Editing a minibinder against a PilZ domain-containing protein

The target was a PilZ domain-containing protein from Halieaceae, possibly one domain of it: MSEHQRDFYRIQDRLLMAWRHADIEPASETESALLSVNREIENELLELNDEHPEIAKVLTLLNRKIELLSAATAGGSEGSGNLGGFCDKAYVDVSLSGSGMGYFSLTNADEGSAVEVILNLESIEVEIAVRMIIIESRVSADAENPGYWLRGRFLEDQEKQVDAIVAHVNQRQFEQLQRRSQSNGGNQEAED

The starting design was a minibinder of 83 residues: MKRKFTKEEIIIRAELLKNNLEYFAGGDEEIDEDAEEIYNAFKGGEDIDEIEEELERLIKKLSPENQKRMRRIRNWILGRKPR

Here is the predicted structure of the unmutated complex.
Amino acid sequence: MSEHQRDFYRIQDRLLMAWRHADIEPASETESALLSVNREIENELLELNDEHPEIAKVLTLLNRKIELLSAATAGGSEGSGNLGGFCDKAYVDVSLSGSGMGYFSLTNADEGSAVEVILNLESIEVEIAVRMIIIESRVSADAENPGYWLRGRFLEDQEKQVDAIVAHVNQRQFEQLQRRSQSNGGNQEAED
Amino acid sequence: MKRKFTKEEIIIRAELLKNNLEYFAGGDEEIDEDAEEIYNAFKGGEDIDEIEEELERLIKKLSPENQKRMRRIRNWILGRKPR
Repeated sequence: MSEHQRDFYRIQDRLLMAWRHADIEPASETESALLSVNREIENELLELNDEHPEIAKVLTLLNRKIELLSAATAGGSEGSGNLGGFCDKAYVDVSLSGSGMGYFSLTNADEGSAVEVILNLESIEVEIAVRMIIIESRVSADAENPGYWLRGRFLEDQEKQVDAIVAHVNQRQFEQLQRRSQSNGGNQEAED
Repeated sequence: MKRKFTKEEIIIRAELLKNNLEYFAGGDEEIDEDAEEIYNAFKGGEDIDEIEEELERLIKKLSPENQKRMRRIRNWILGRKPR
């Protein structure tokens, strides 16, 4: 008898992501201001993506180029180019819904701590940064994913980021229903 | 203004709408019946502005948290901007 305590419409996905501890105080007032500005930029890009996705995509690439240049010239910038100690981006198996996500990590985050996750939502071609509170941390039982399994719930003050996640989930569900409809109604299009 | 979906698209979007309503309703039979009526109206080509009004009345029967979630899903399904 399966217990159905899942959040609404949780999907399994493989997404390019990185994360960091977000409850650690910024090293300086300058770093705090930069993190705030970066969040404002991402909010504006998400809003722009609703009406002008091609323009938003170019601006997102430019913003990423600025981040890469900042990291590459660590000696040229008094601040570090890596804000807050994000790990390298990697494809990670995740469990994702509009209310939270789970992922594997080599490093732990205690239950109740805040983390920030950079997530590439491939189905809608958007990258976001979302904050969540860890609600479950356990040692991974999967030998191919040593370390920890971490689950979190998204913070409420991130309406645009959660909207993007929901759009990604909806797009995947739409595509699944579309494939089932094509498989049921027409063997002409489907090989199998 | 430009709320034109293909017929196939309308059917899929209507199905997704009903599925999400029933999921957030958690087995409430009144909401399930209302969702079926909205599904049939949407699938049958009723004006999207009227679908949105009927849907808002149903959404208000959900918990405050699920109202926010369902409005996000509604906007995607109906092709609305979040304004």

All complexes were predicted, and each effect on binding was read from a computed score of the interface, with nothing measured.

The site had two parts. Along a helical stretch of the target, Phe174 met binder Glu9, Ile12 and Arg13 from helix 1 and Trp76 from helix 4. Binder Leu16 lay against target Gln173 and Leu177, while binder Arg72 paired with the acidic target residues Glu159 and Asp163. Near the target's N-terminus, its Asp7, Phe8 and Tyr9 formed a second patch, which received binder Tyr23 and Phe24. The starting design served as the current lead until another surpassed it.

The first design carried R72M/W76G, both in binder helix 4. Arg72 had formed salt bridges to target Glu159 and Asp163, and Trp76 had covered target Ala167, Asn170, Gln171 and Phe174. By the score, little changed, and the edits were not kept. Met72 lay against target Phe8, Val162, Asp163 and Val166, while Gly76 only grazed target Asn170. The binder shifted, and its Asn66 and Arg69 made hydrogen bonds to the target backbone at His4 and Arg6, respectively. These gains may have offset the lost ring and salt bridges.

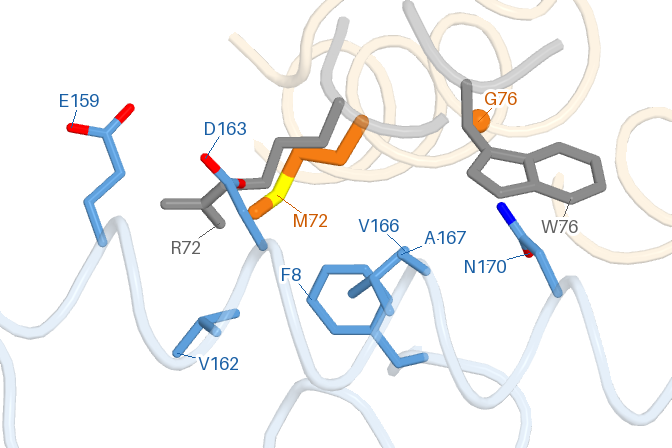
R72M/W76G near target Phe8, Glu159, Asp163 and Asn170, with old side chains gray, new ones orange and target residues blue. These views use one predicted model apiece and draw its polar contacts as dashes; some don't hold up in repeat predictions, and the text doesn't count them.

I12Y/R69I/W76N altered both contacting helices. Binder Ile12 had nestled among target Phe174, Leu177 and Gln178, Arg69 had brushed target Phe8, and Trp76 had rested on the target helix. The modelled interface deteriorated sharply, leaving no reliable placement for the binder. Tyrosine may have crowded position 12, while asparagine offered much less packing surface than tryptophan.

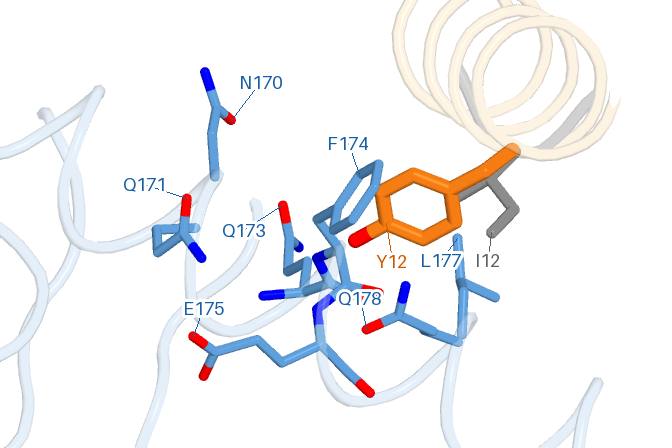
I12Y laid onto the earlier pose, near target Phe174, Leu177 and Gln178.

Next came E15A/Y23F/N66D. Binder Tyr23 had contacted target Asp7, Phe8 and Tyr9, Glu15 had just reached target Leu177, and Asn66 had no regular partner. The combination was predicted to diminish binding greatly, and no dependable contacts emerged. Losing the tyrosine hydroxyl or adding an acid to helix 4 could have mattered, but the effects could not be separated.

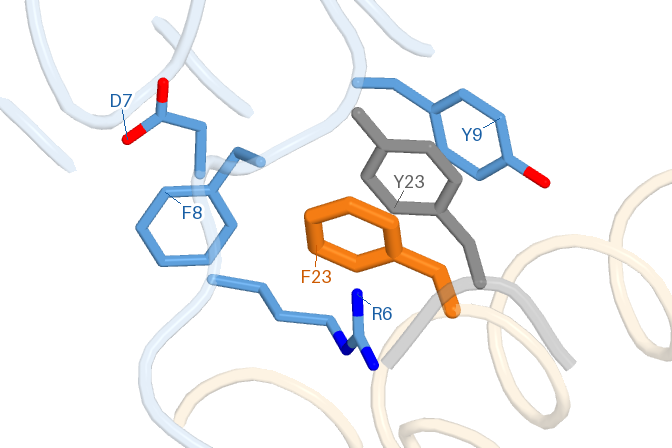
Y23F beside target Arg6, Asp7, Phe8 and Tyr9.

R13V/L16M/N20V ran along one face of binder helix 1. Arg13 had leaned on target Phe174 and Leu16 on target Gln173 and Leu177, while Asn20 had skimmed target Tyr9 and Gln173. This design was inferior by the score, with an uncertain pose. Valine branches close to the backbone and is a modest helix former, so adding two may have unsettled the helix.

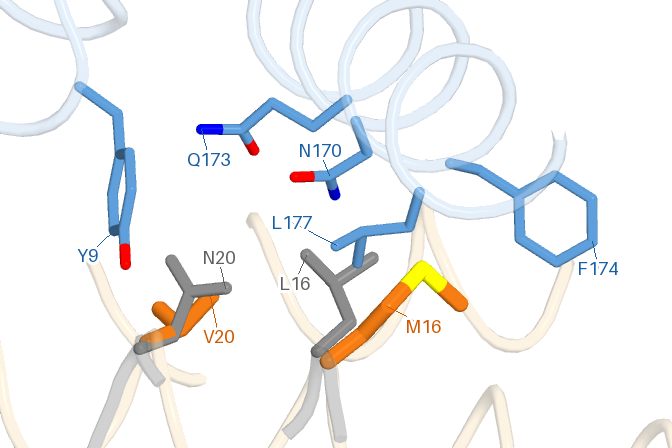
L16M/N20V superimposed on the earlier pose, with target Tyr9, Gln173, Phe174 and Leu177.

L16W/P82Y introduced two aromatic side chains. Binder Leu16 had sat against target Gln173 and Leu177, and Pro82, in the terminal loop, had made glancing contact with target Asp50. The pair was expected to hurt binding badly. The binder could not be placed with confidence, perhaps because an indole was too bulky for the space that leucine filled.

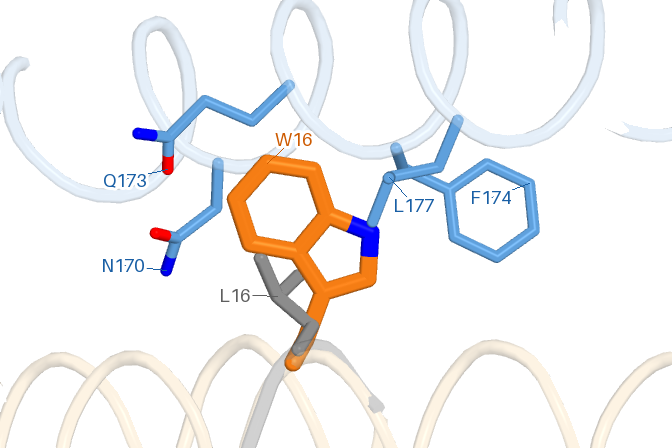
L16W on the earlier pose, among target Asn170, Gln173, Phe174 and Leu177.

In F42Y/W76R, binder Phe42 of helix 2 had no lasting target contact, whereas Trp76 had spanned target Ala167, Asn170, Gln171 and Phe174. The result was far inferior by the score and gave no trustworthy pose. A charged arginine probably suited this uncharged patch poorly, although the new hydroxyl at position 42 might also have disturbed the binder's fold.

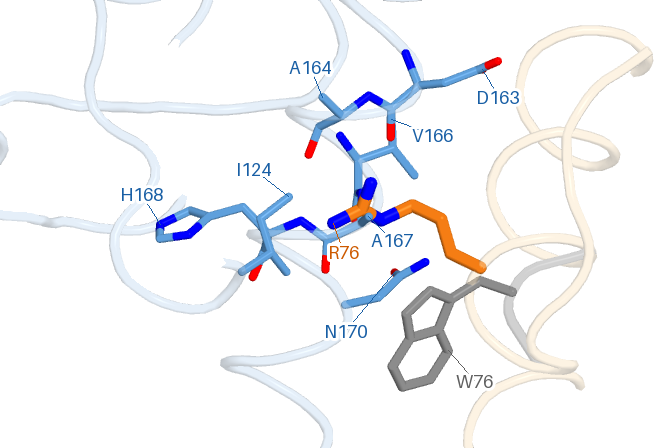
W76R overlaid on the earlier pose, near target Asp163, Val166, Ala167 and Asn170.

R13Q/E15K rearranged charge on binder helix 1, where Arg13 had touched target Phe174 and Glu15 had grazed target Leu177. Predicted binding diminished steeply, and the arrangement of the complex became doubtful. Arginine can lay its long chain and flat charged group against an aromatic ring, a role the shorter, neutral glutamine may have filled poorly. The charge reversal at position 15 was another possible cause.

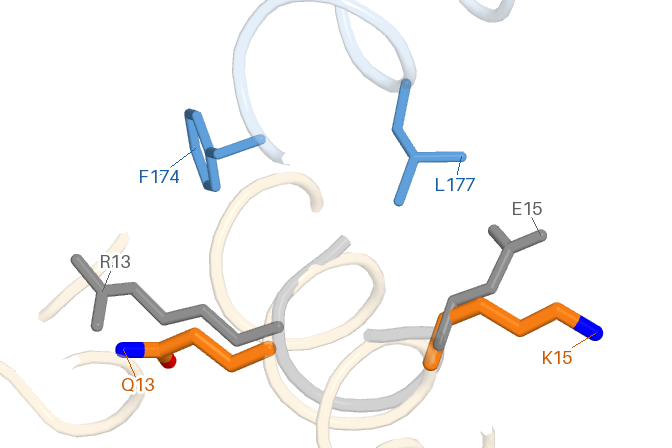
R13Q/E15K placed on the earlier pose, with target Phe174 and Leu177.

F5Y/I12A/N75D changed binder Ile12, which had contacted target Phe174, Leu177 and Gln178, along with loop residue Phe5 and helix 4 residue Asn75, neither in regular contact. The modelled interface deteriorated severely, with no secure pose. Alanine probably left the target's hydrophobic side chains poorly covered, though the other edits could have contributed.

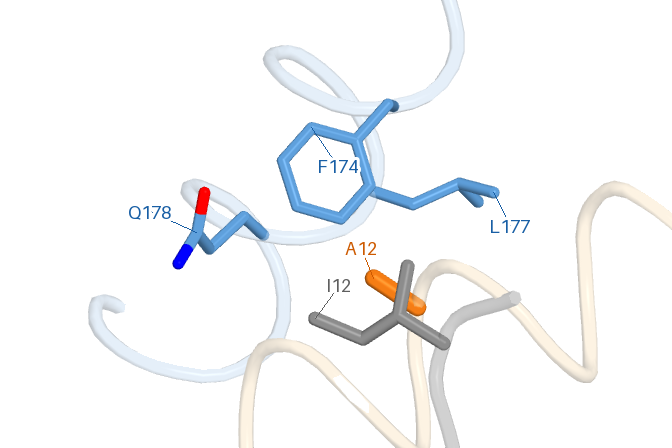
I12A facing target Phe174, Leu177 and Gln178.

With E9D/E15L, two glutamates of binder helix 1 were replaced. Glu9 had rested against target Phe174, and Glu15 had lightly touched target Leu177. These edits were expected to hurt binding, and the new contacts could not be resolved. Aspartate keeps the charge but has less reach and favors helices less, either of which might have mattered.

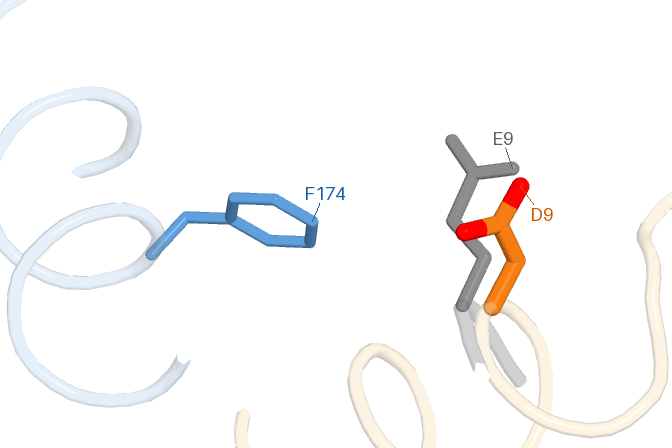
E9D laid onto the earlier pose beside target Phe174.

E9A/Y23K/R72Q reached across the site. Binder Glu9 had met target Phe174, Tyr23 had covered target Asp7, Phe8 and Tyr9, and Arg72 had bridged to target Glu159 and Asp163. By the score this design was greatly inferior, and it lacked a convincing pose. Removing an aromatic ring and the salt bridges together plausibly weakened both parts of the interface.

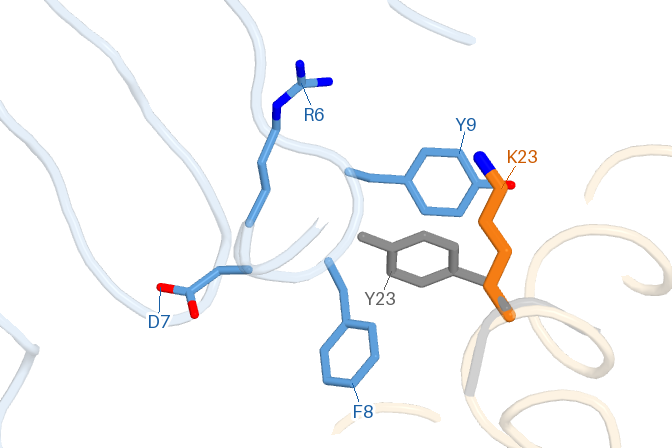
Y23K on the earlier pose, next to target Arg6, Asp7, Phe8 and Tyr9.

R13Q/F24L edited binder Arg13, a neighbor of target Phe174, and binder Phe24, a neighbor of target Phe8. Binding was predicted to diminish substantially, and no firm placement was found. Both designs containing R13Q had now fared badly, which suggested a role for the arginine without isolating it.

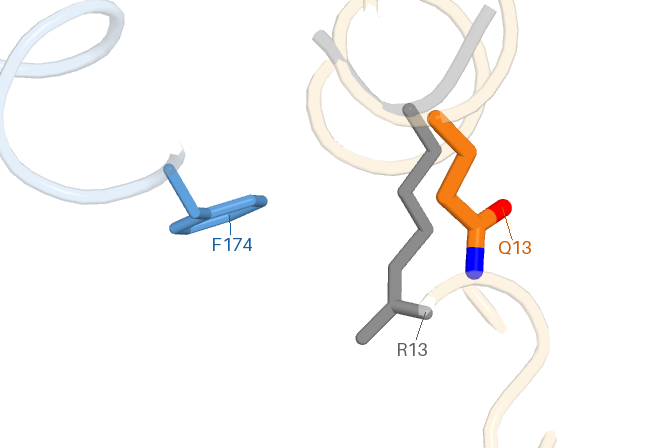
R13Q superimposed on the earlier pose near target Phe174.

In L16T/F24H/K81R, binder Leu16 had contacted target Gln173 and Leu177, Phe24 had contacted target Phe8, and loop residue Lys81 had no stable partner. The modelled interface deteriorated greatly, and its geometry was unreliable. Threonine and histidine made two hydrophobic contact positions more polar, which likely suited the target's leucine and phenylalanine poorly.

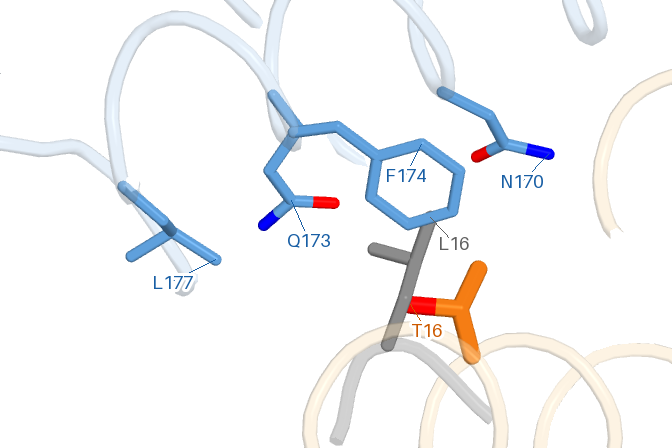
L16T with target Asn170, Gln173, Phe174 and Leu177.

N19F/Y23I moved an aromatic ring one turn along binder helix 1. Asn19 had no consistent contact, while Tyr23 had lain against target Asp7, Phe8 and Tyr9. The score marked this design as inferior, and its pose was uncertain. Isoleucine may have been a poor substitute for a flat ring beside the target's aromatic residues.

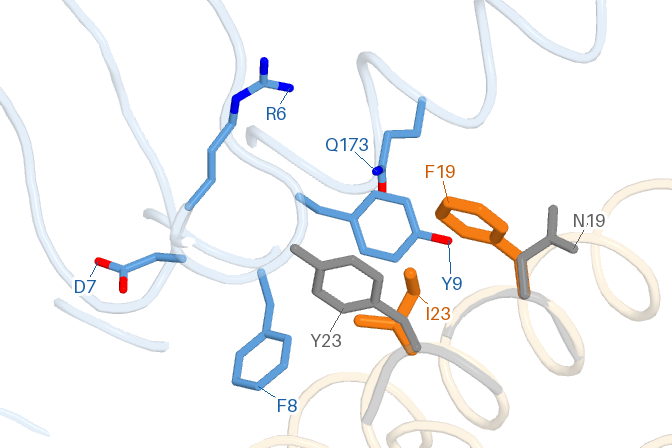
N19F/Y23I overlaid on the earlier pose, near target Asp7, Phe8, Tyr9 and Gln173.

N19L/E54R changed binder Asn19 in helix 1 and Glu54 in helix 3, neither of which had held a target contact. The modelled interface improved, and this design became the current lead. Leu19 and Arg54 also made no persistent contact, so the contacts did not explain the gain. Leucine's preference for helices or the change in overall charge might have acted indirectly.

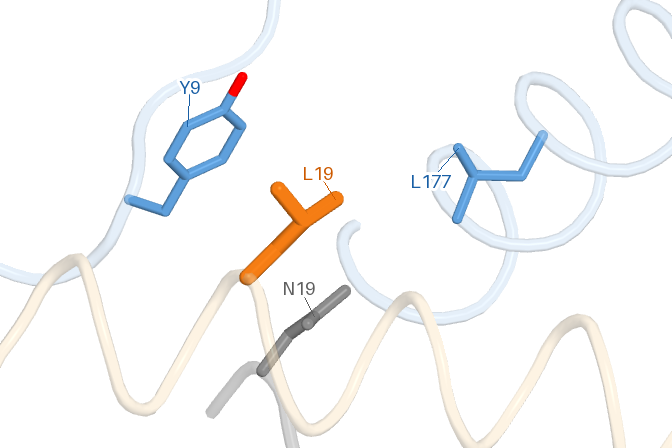
N19L shown with target Tyr9 and Leu177.

On that new background, L19N/E22F restored binder Asn19 and put a ring at position 22 of helix 1. Neither Leu19 nor Glu22 had engaged the target steadily. The edits were expected to hurt binding severely, and the binder had no dependable pose. The old contacts offered no explanation, and the current lead kept Leu19.

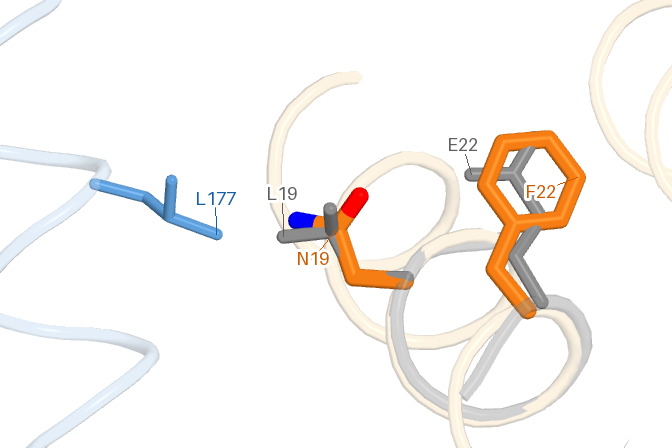
L19N/E22F placed on the earlier pose, with target Leu177.

L19N/I38L/R69M combined the same reversion with edits in helices 2 and 4. Binder Leu19 and Ile38 had no regular target partners, while Arg69 had rested against target Phe8 in the current lead. This design was predicted to boost binding greatly and became the current lead, retaining Arg54. Met69 settled against target Tyr9 and Gly98, Asn19 now met target Phe8, and Leu38 remained without a stable contact. The pose shifted, bringing binder Glu15 against target Leu177, binder Leu16 against target Phe8, and binder Phe24 against target Tyr9.

A flexible, uncharged methionine plausibly fitted the tyrosine ring and neighboring loop better than arginine could, but no design isolated it. Since L19N had accompanied both a large loss and a large gain, the accompanying edits probably decided those outcomes.

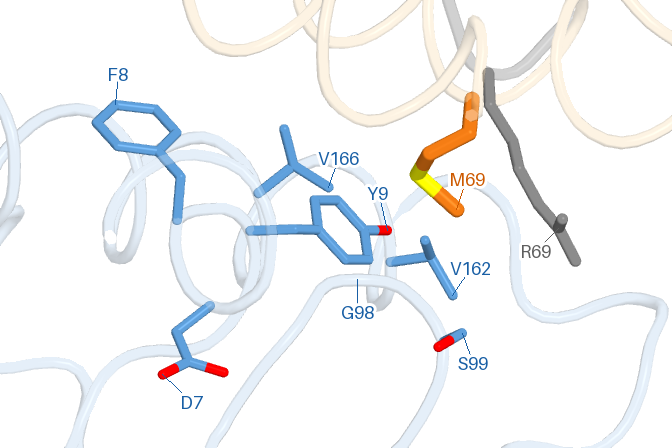
R69M among target Phe8, Tyr9, Gly98, Ser99 and Val166.

L16M/E22T/W76V was built on this lead. Binder Leu16 had touched target Phe8, Gln173, Phe174 and Leu177, Glu22 had grazed target Gln5, and Trp76 had covered target Ala167, Asn170, Gln171 and Phe174. The modelled interface deteriorated, so the edits were dropped. Met16 kept target Phe8 and Phe174 and gained Asn170, but lost Gln173 and Leu177. Val76 reached only target Ala167 and Asn170, and Thr22 had no lasting contact. Thinner coverage of the target helix was a likely cause, here without the compensating shift seen in the glycine design.

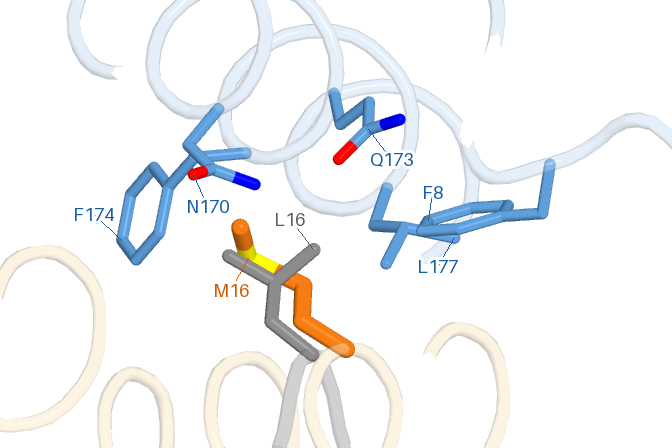
L16M beside target Phe8, Asn170, Gln173, Phe174 and Leu177.

L16F/N20P/K68H altered three contacting residues. Binder Leu16 had linked target Phe8 with Gln173, Phe174 and Leu177, Asn20 had lain against target Phe8, and Lys68 had formed a salt bridge to target Glu159. This design was far inferior by the score, with no credible pose. Proline lacks the backbone amide hydrogen a helix needs and may have distorted helix 1. Crowding by phenylalanine and the replacement of lysine by a mostly neutral histidine could have added to the loss.

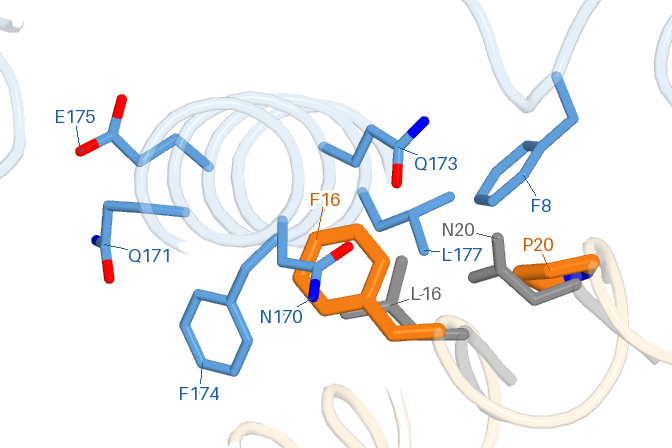
L16F/N20P laid onto the earlier pose, near target Phe8, Gln173, Phe174 and Leu177.

The best design overall came from L19N/I38L/R69M and differed from the start by I38L/E54R/R69M, since position 19 had returned to asparagine. It was far superior to the start by the score, and its interface was predicted with confidence.

Its sequence was: MKRKFTKEEIIIRAELLKNNLEYFAGGDEEIDEDAEELYNAFKGGEDIDEIEERLERLIKKLSPENQKMMRRIRNWILGRKPR

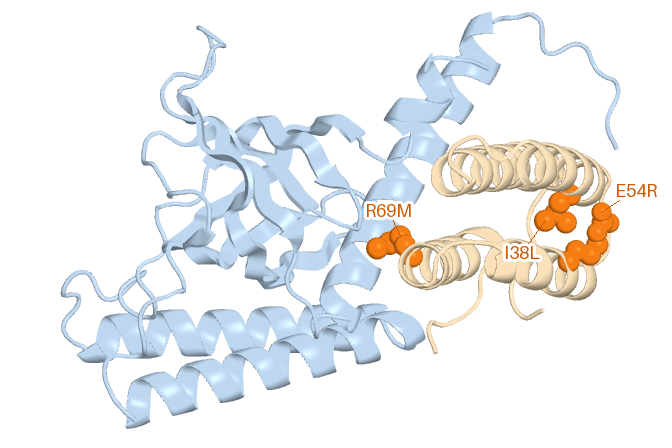
The whole final complex, with the target pale blue, the binder pale orange and the side chains of I38L/E54R/R69M as orange spheres.

The predictions favored a binder that covered both parts of the site. Around target Phe174 and Leu177, this meant medium-sized aliphatic side chains at binder Ile12 and Leu16, long side chains at Glu9 and Arg13, and a broad ring at Trp76. Around target Phe8 and Tyr9, it meant aromatic binder Tyr23 and Phe24, small polar Asn19 and Asn20, and hydrophobic Met69 and Ile73. Positive binder residues matched the acidic patch, with Lys68 paired to target Glu159 and Arg72 to target Glu159 and Asp163.

The predictions disfavored designs that resized binder positions 12 or 16, shortened 9 or 13, replaced the rings at 23 or 24, or put proline in helix 1. Loss of binder Trp76 or Arg72 was tolerated only when a shifted pose supplied other contacts. Because every design combined edits, these preferences were better supported as a pattern than as rules for single residues.